Nanobody recognition of a Dictyobacter fibronectin type-III domain-containing protein

The target is a fibronectin type-III domain-containing protein from Dictyobacter, possibly a single domain of it.

Target sequence: MVTSSHNEPGAGHNATLAGLRAKIYTTPTVHHNGVEGWTTYWQLSWEPIPAASRYLVYYATAEGVSATPHPTSEPQWRLSIATGIGSCETDRIEQEDYLLAAQLQVIIAAQFADGSLGTPSAPIAVGMILT

Starting nanobody, numbered sequentially along the chain: QVQLQESGGGSVQPGGSLTLSCAASGYNFEEQNFGWFRQAPGKENEGVAAISFIGRSRTYADSVKGRFTISRDNAKDTVYLRMNSLKPEDTAIYYCASIPAVNSEDFDVEYWGQGTQVTVSS

The two are predicted to dock like this:
């Protein structure tokens, strides 16, 4: 047994993400060619884990988990789940766009300074509202 | 390096059909939203259609609703624009663009193809 492995247990080292919240919102956008549009975002947030240096977000499907995660240094992450064209397009957000996003899931894990990972979250369906 | 290559343009009579393709390479196609845009001579750029990275959310300009269909095939890294019931006013250069879906340092920039000409005339 090697107690000096430097994967030392600490108060936050084995912590699972807590306080997960998710919301959907739409904001106007302007494309590089000057054409106006809109983007609907699904945004996750969670309680910071004090010892974490960053968080890794993995895509998950029934077929597996992505090999390359998306890092974020903030305890939040967002994903565009719909995008549209035209000006001031808030009234073009189709409710069905939100409901159809759910076949993709994400899993989030904290990463600590030594490169080790905390306990991954349960899968979270893209587009789900969590309050 | 991300690259977008449009194809499938050409000349067609009014009422005809064309399907445009946009082949993407160079990074995570599955994490991009895509749009089709067009510019006719002497006119401003116009958005035509957009599709979410999950392939379920589709939007269209009013001028093409019911006639055009955007789709994507993630296995082939390709986006399509099927254009039916074409009219002379659909004559334009059509551009494919990738629009970042993920808030990520690696993919925060739009990429645009070179365009493909569609001409609708008798």
């Amino acid at each position: 047994m090697v107690t000096s492995s430097h994967n030392e247990p600490g108060a936050g080292h084995n912590a699972t993400l807590a306080g997960l919240r998710a919301k959907i919102y739409t904001t106007p956008t302007v494309h590089h060619n000057g054409v106006e549009g809109w983007t609907t975002y699904w945004q996750l947030s969670w309680e910071p884990i004090p010892a974490a240096s960053r968080y890794l977000v993995y895509y998950a499907t029934a077929e597996g988990v992505s090999a390359t995660p998306h890092p974020t240094s903030e305890p939040q992450w967002r994903l565009s789940i719909a995008t549209g064209i035209g000006s001031c397009e808030t009234d073009r957000i189709e409710q069905e766009d939100y409901l159809l996003a759910a076949q993709l899931q994400v899993i989030i894990a904290a990463q600590f300074a030594d490169g080790s990972l905390g306990t991954p979250s349960a899968p979270i369906a893209v587009g789900m509202i969590l309050t | 390096q991300v690259q977008l290559q449009e194809s499938g343009g050409g000349s067609v009579q009014p009422g005809g059909s064309l399907t445009l393709s946009c082949a993407a390479s160079g990074y995570n196609f599955e994490e991009q939203n895509f749009g089709w845009f067009r510019q006719a001579p002497g006119k401003e750029n116009e958005g035509v259609a957009a599709i979410s990275f999950i392939g379920r959310s589709r939007t269209y300009a009013d001028s093409v609703k019911g006639r055009f269909t955007i789709s994507r095939d993630n296995a082939k890294d390709t986006v399509y624009l099927r254009m039916n019931s074409l009219k002379p006013e659909d004559t334009a250069i059509y551009y494919c663009a990738s629009i970042p879906a993920v808030n990520s340092e690696d993919f925060d920039v739009e990429y645009w193809g070179q365009g493909t000409q569609v001409t609708v005339s008798s």

All structures and effects on binding described here are inferred by computation, not observed in experiments.

The T59I mutant is predicted to be detrimental to binding. In the starting design, Thr59 of the binder's CDR2 rests against the target's Trp38 and Gly84 and hydrogen bonds to the backbone of Thr83. Isoleucine is also branched, but it is larger and has no hydroxyl. The mutant cannot be placed reliably on the target, so a preference for a small polar group here is only an inference. The starting design remains the running best.

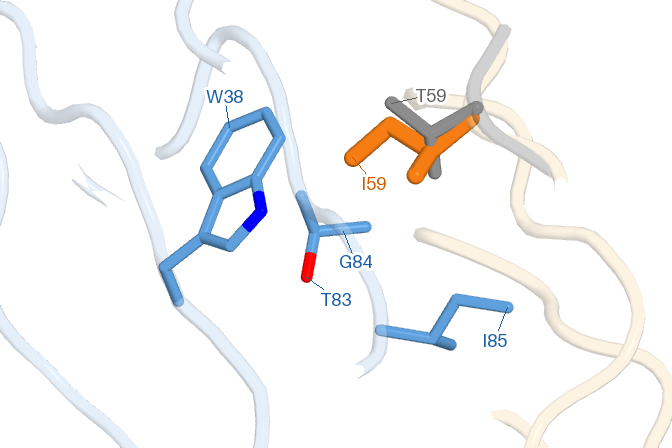
T59I is shown with the mutant laid onto the earlier design's pose, the old side chain in gray, the new one in orange and target residues Trp38, Thr83, Gly84 and Ile85 in blue. In every panel, a dashed line is a polar contact in that particular model; the discussion ignores those that don't recur across predictions.

The F53P+R56G mutant is expected to be a worse binder than the running best. Both positions lie in CDR2, where Phe53 meets the target's Leu79 and Leu104 and Arg56 has no lasting contact. Proline removes an aromatic ring from that nonpolar patch and constrains the backbone, while glycine loosens it. No dependable model of the complex emerges, and the two effects cannot be separated.

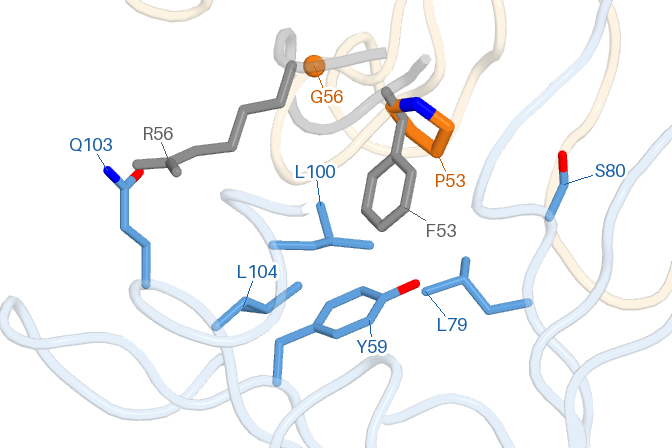
F53P+R56G is shown with target residues including Tyr59, Leu79, Leu100 and Leu104.

On prediction, S52Y+S104P would make binding much weaker. Ser52 in CDR2 only grazes the target's Ile81 and Ala82, and Ser104 in CDR3 only grazes its His70. Light contact need not mean spare room: tyrosine may crowd the first site, and proline may distort the loop at the second. The mutant's position on the target is uncertain.

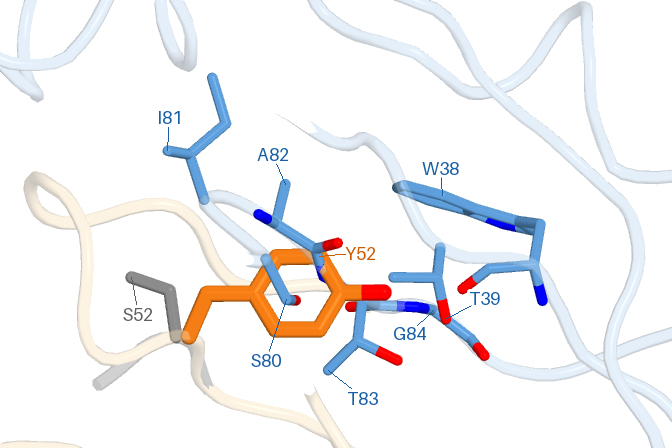
S52Y is shown with the mutant laid onto the earlier design's pose, near target residues including Ser80, Ile81, Ala82 and Thr83.

For I51Y+E110Y, the computed verdict is unfavorable. Ile51 in CDR2 makes no consistent contact, but Glu110 in CDR3 lies against the target's His31 and His32, hydrogen bonding to the former and to the backbone of the latter. A carboxylate suits such hydrogen bond donors, and tyrosine would struggle to reproduce its geometry. With no trustworthy arrangement for the mutant, an effect of Tyr51 on the nanobody's own fold is also possible.

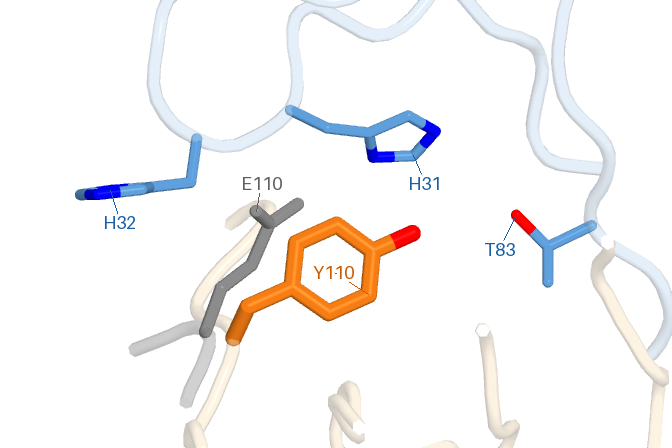
E110Y is shown with target residues His31, His32 and Thr83.

The S52D mutant is modelled as a poorer binder than the running best, with no well-defined binding mode. It puts a charge where the binder's serine brushes the target's Ile81 and Ala82. Neither side chain can compensate a carboxylate for shedding its water, which suggests that the site needs something neutral as well as small.

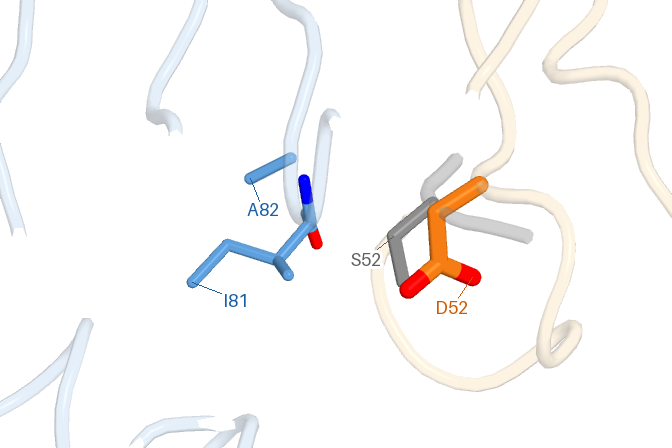
S52D is shown with target residues Ile81 and Ala82.

By this prediction, A101G would strengthen binding. Ala101 in CDR3 forms a backbone-to-backbone hydrogen bond with Ser80, on a strand of the target. Glycine keeps that bond and adds another from its backbone to the serine side chain, although the binder's Thr59 loses its bond to the target's Thr83. Removing the methyl group may let the loop fit the strand more closely. This mutant becomes the running best.

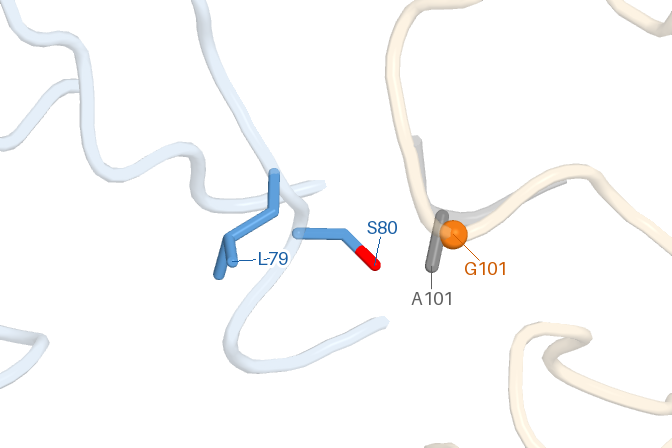
A101G is shown with target residues Leu79 and Ser80.

The calculation finds E31D+I99V strongly detrimental. In the running best, Glu31 of CDR1 packs against and hydrogen bonds to the target's Tyr59 and His70, while Ile99 of CDR3 touches the target's His31. Each substitution preserves the chemistry but removes one carbon. The complex can no longer be modelled with confidence, which suggests that reach matters at one or both positions.

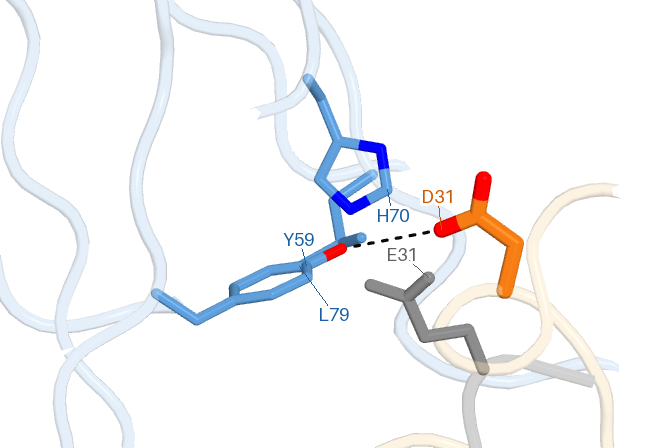
E31D is shown with target residues Tyr59, His70 and Leu79.

The N33K mutant is predicted to bind far less well than the running best. The binder's Asn33, in CDR1, hydrogen bonds to the target's Ser80 and sits against Thr83. Lysine replaces a compact amide, able to donate and accept hydrogen bonds, with a long, charged donor. It probably fits poorly so close to the strand, though no reliable structure shows how.

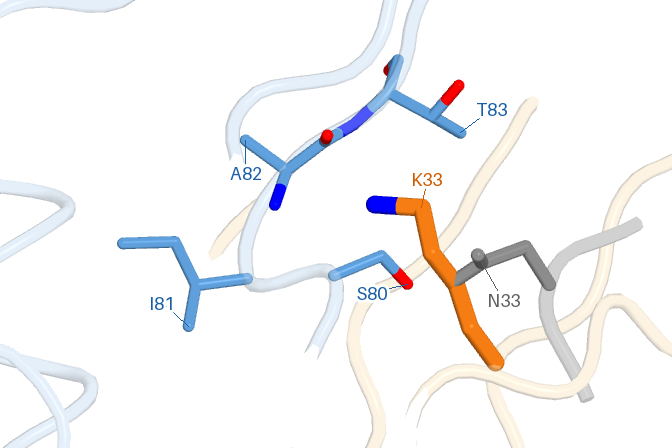
N33K is shown with target residues Ser80, Ile81, Ala82 and Thr83.

As modelled, F53V would greatly weaken binding, and it leaves the binder's placement unresolved. In the running best, Phe53 makes only glancing contact with the target's Tyr59, Leu79 and Ser80, which does not readily explain so large a loss. Valine retains nonpolar character, so the ring's size or shape seems to matter, in keeping with the earlier proline mutant.

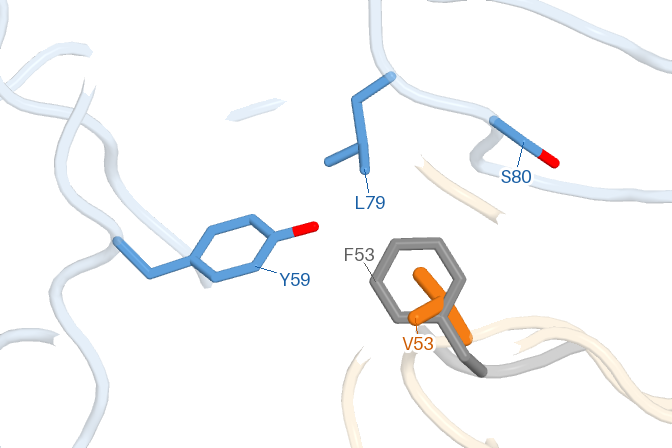
F53V is shown with target residues Tyr59, Leu79 and Ser80.

The predicted effect of E31G+I51V is severely harmful, and no convincing complex is obtained. Glycine removes the side chain that bonds to the target's Tyr59 and His70, while valine trims a binder residue that scarcely reaches the target's Thr83. Together with the aspartate mutant, this points to a need for full-length glutamate at binder position 31, although neither mutant tests it alone.

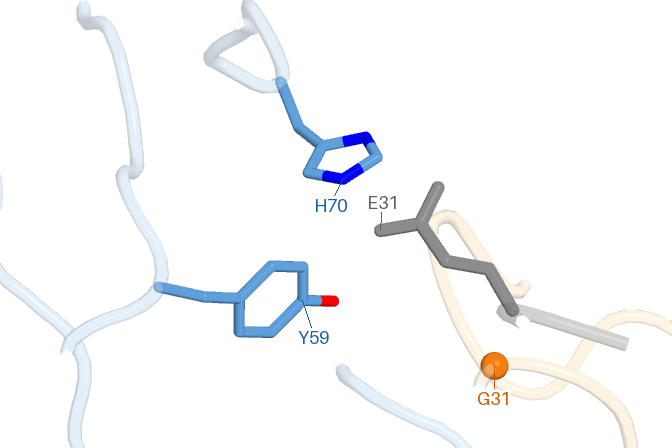
E31G is shown with target residues Tyr59 and His70.

Against this target, R56Y+V102N is expected to be a weaker binder than the running best. The binder's Arg56 now rests on the target's Leu100, whereas Tyr56 finds no stable partner. In CDR3, Asn102 keeps valine's contact with the target's Trp77 and adds a hydrogen bond to its Tyr59, and the binder's Thr59 regains its bond to Thr83. However, the binder's Glu31 loses its bond to Tyr59 and its packing on His70, and Gly101 loses its extra bond to Ser80. The new amide may simply compete with the glutamate for the same partner.

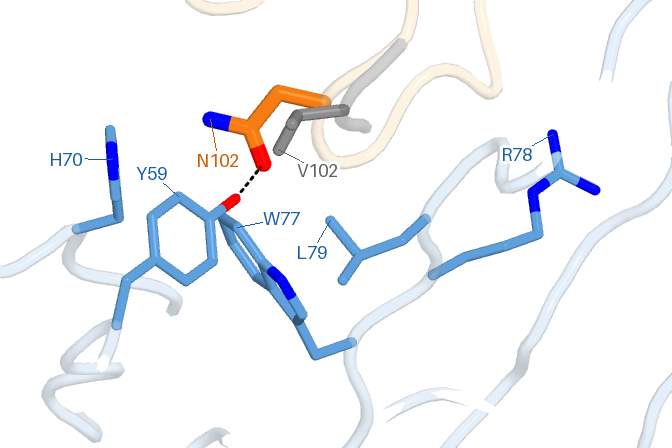
V102N is shown with target residues including Tyr59, His70 and Trp77.

According to the model, R56L+I99Y would make binding stronger. The binder's Leu56 exchanges arginine's contact with the target's Leu100 for packing against its Ile81 and Ala101, a good match of aliphatic surfaces. The binder's Tyr99 keeps isoleucine's contact with the target's His31 and extends to Thr83, adding packing and a hydrogen bond. Elsewhere in the binder, Phe53 settles against the target's Tyr59 and Leu104, Thr59 recovers its bond to Thr83, and Ile54 loses contact with the target's Ala101. Either substitution could account for the gain, and both join A101G in the running best.

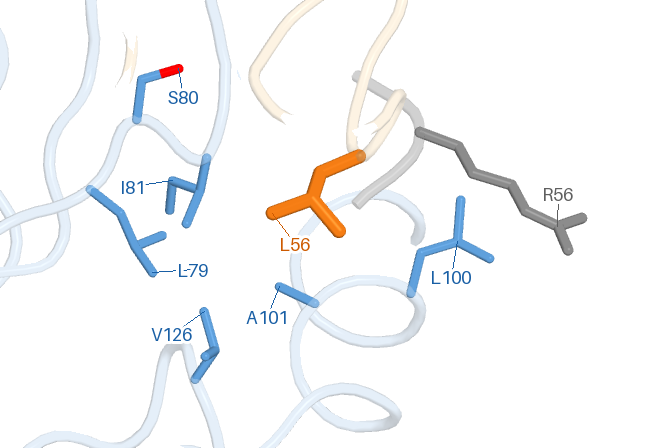
R56L is shown with the old binder laid onto the new pose, near target residues including Ile81, Leu100 and Ala101.

For A50L+E110S, the modelled verdict is a large loss. In CDR2, Leu50 spreads from alanine's contact with the target's Thr83 onto Gly84 and Ile85. Ser110, however, hardly reaches the target's His32 and makes none of glutamate's hydrogen bonds. The binder's Asn33 and Ser52 also lose their packing against the target's Thr83 and Ala82, and framework Asn45 loses a bond to the backbone of the target's Asn33. The missing carboxylate is a plausible cause, as in the Tyr110 mutant, but leucine may also wedge the surfaces apart.

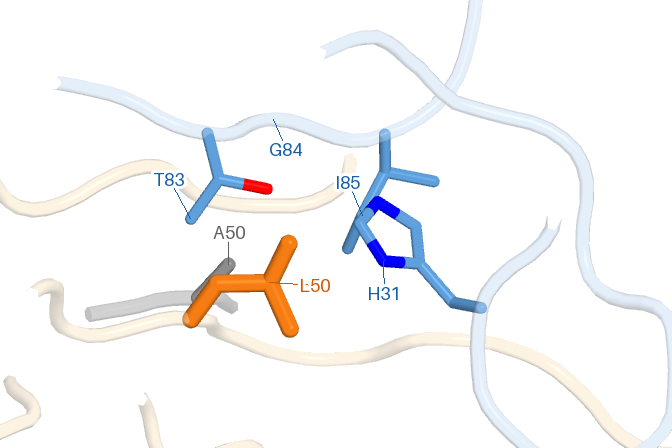
A50L is shown with target residues His31, Thr83, Gly84 and Ile85.

The S52Y mutant is computed to be a far worse binder than the running best and has no credible placement. The binder's Ser52 by now sits against the target's Ala82, apparently leaving no room for a ring. In this background tyrosine is damaging by itself, so the earlier S52Y+S104P result need not reflect the proline.

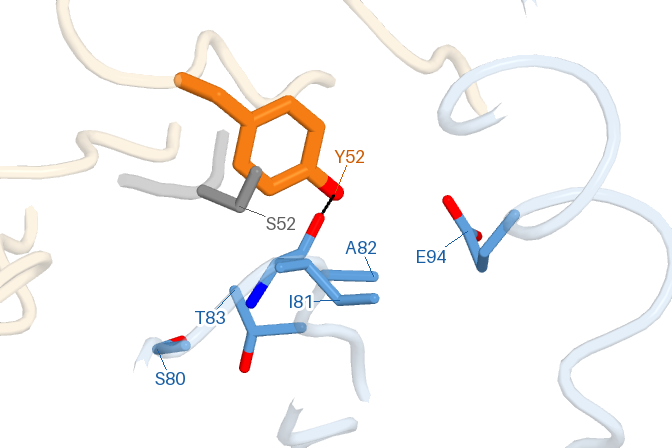
S52Y is shown with target residues including Ser80, Ile81, Ala82 and Thr83.

On prediction, I54F+N103S would tighten binding. In CDR2, Ile54 only skims the target's Leu104, whereas phenylalanine packs against both Leu104 and Tyr59. In CDR3, Ser103 gives up asparagine's packing against the target's Trp77 and Arg78, but retains the backbone-to-backbone bond with Arg78 and adds a hydrogen bond from its hydroxyl to that residue's backbone. Broader nonpolar cover and a firmer hold on the strand may both contribute. Both substitutions are kept.

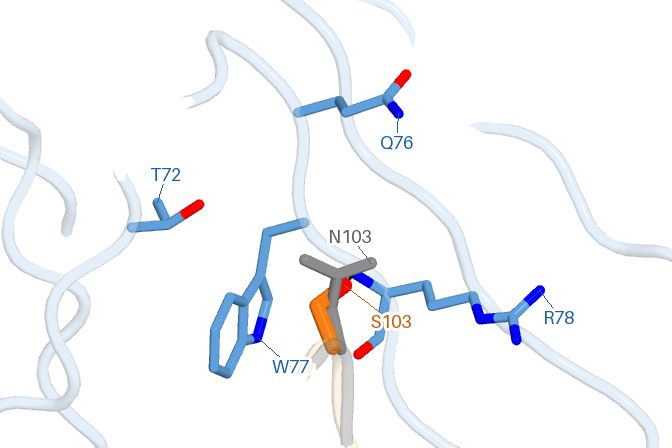
N103S is shown with target residues Thr72, Gln76, Trp77 and Arg78.

The best design overall is I54F+R56L+I99Y+A101G+N103S. It has a confidently modelled interface and is predicted to bind far better than the starting nanobody.

Final sequence: QVQLQESGGGSVQPGGSLTLSCAASGYNFEEQNFGWFRQAPGKENEGVAAISFFGLSRTYADSVKGRFTISRDNAKDTVYLRMNSLKPEDTAIYYCASYPGVSSEDFDVEYWGQGTQVTVSS

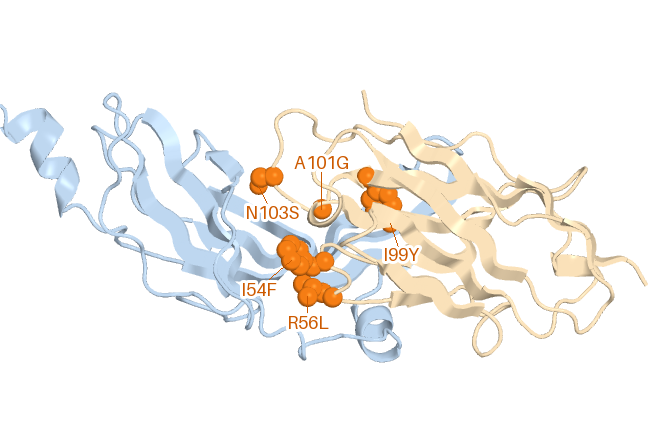
The whole final complex is shown with the target in pale blue, the binder in pale orange and the side chains that differ from the start as orange spheres.

The predictions favor a binder that fits closely along the target's strand from Trp77 to Gly84. In CDR3, Gly101 and Ser103 pair with the backbone of the target's Ser80 and Arg78, and Val102 covers its Trp77. Compact, neutral side chains suit binder positions 33, 52 and 59: asparagine bonds to the target's Ser80, serine to the backbone of Ile81, and threonine to the backbone of Thr83. Larger groups appear welcome nearby, with phenylalanines at binder positions 53 and 54 against the target's Tyr59 and Leu104, leucine at 56 against Ile81, and tyrosine at 99 spanning His31 and Thr83. Two binder glutamates supply polar anchors, Glu31 to the target's Tyr59 and His70, and Glu110 to its His31 and His32.

Single substitutions argue against bulk or negative charge at binder position 52, lysine at 33, isoleucine at 59 and loss of the ring at 53. With less certainty, since the evidence comes from paired changes, the predictions also discourage replacing either glutamate, enlarging Ala50 or putting a competing polar group at position 102.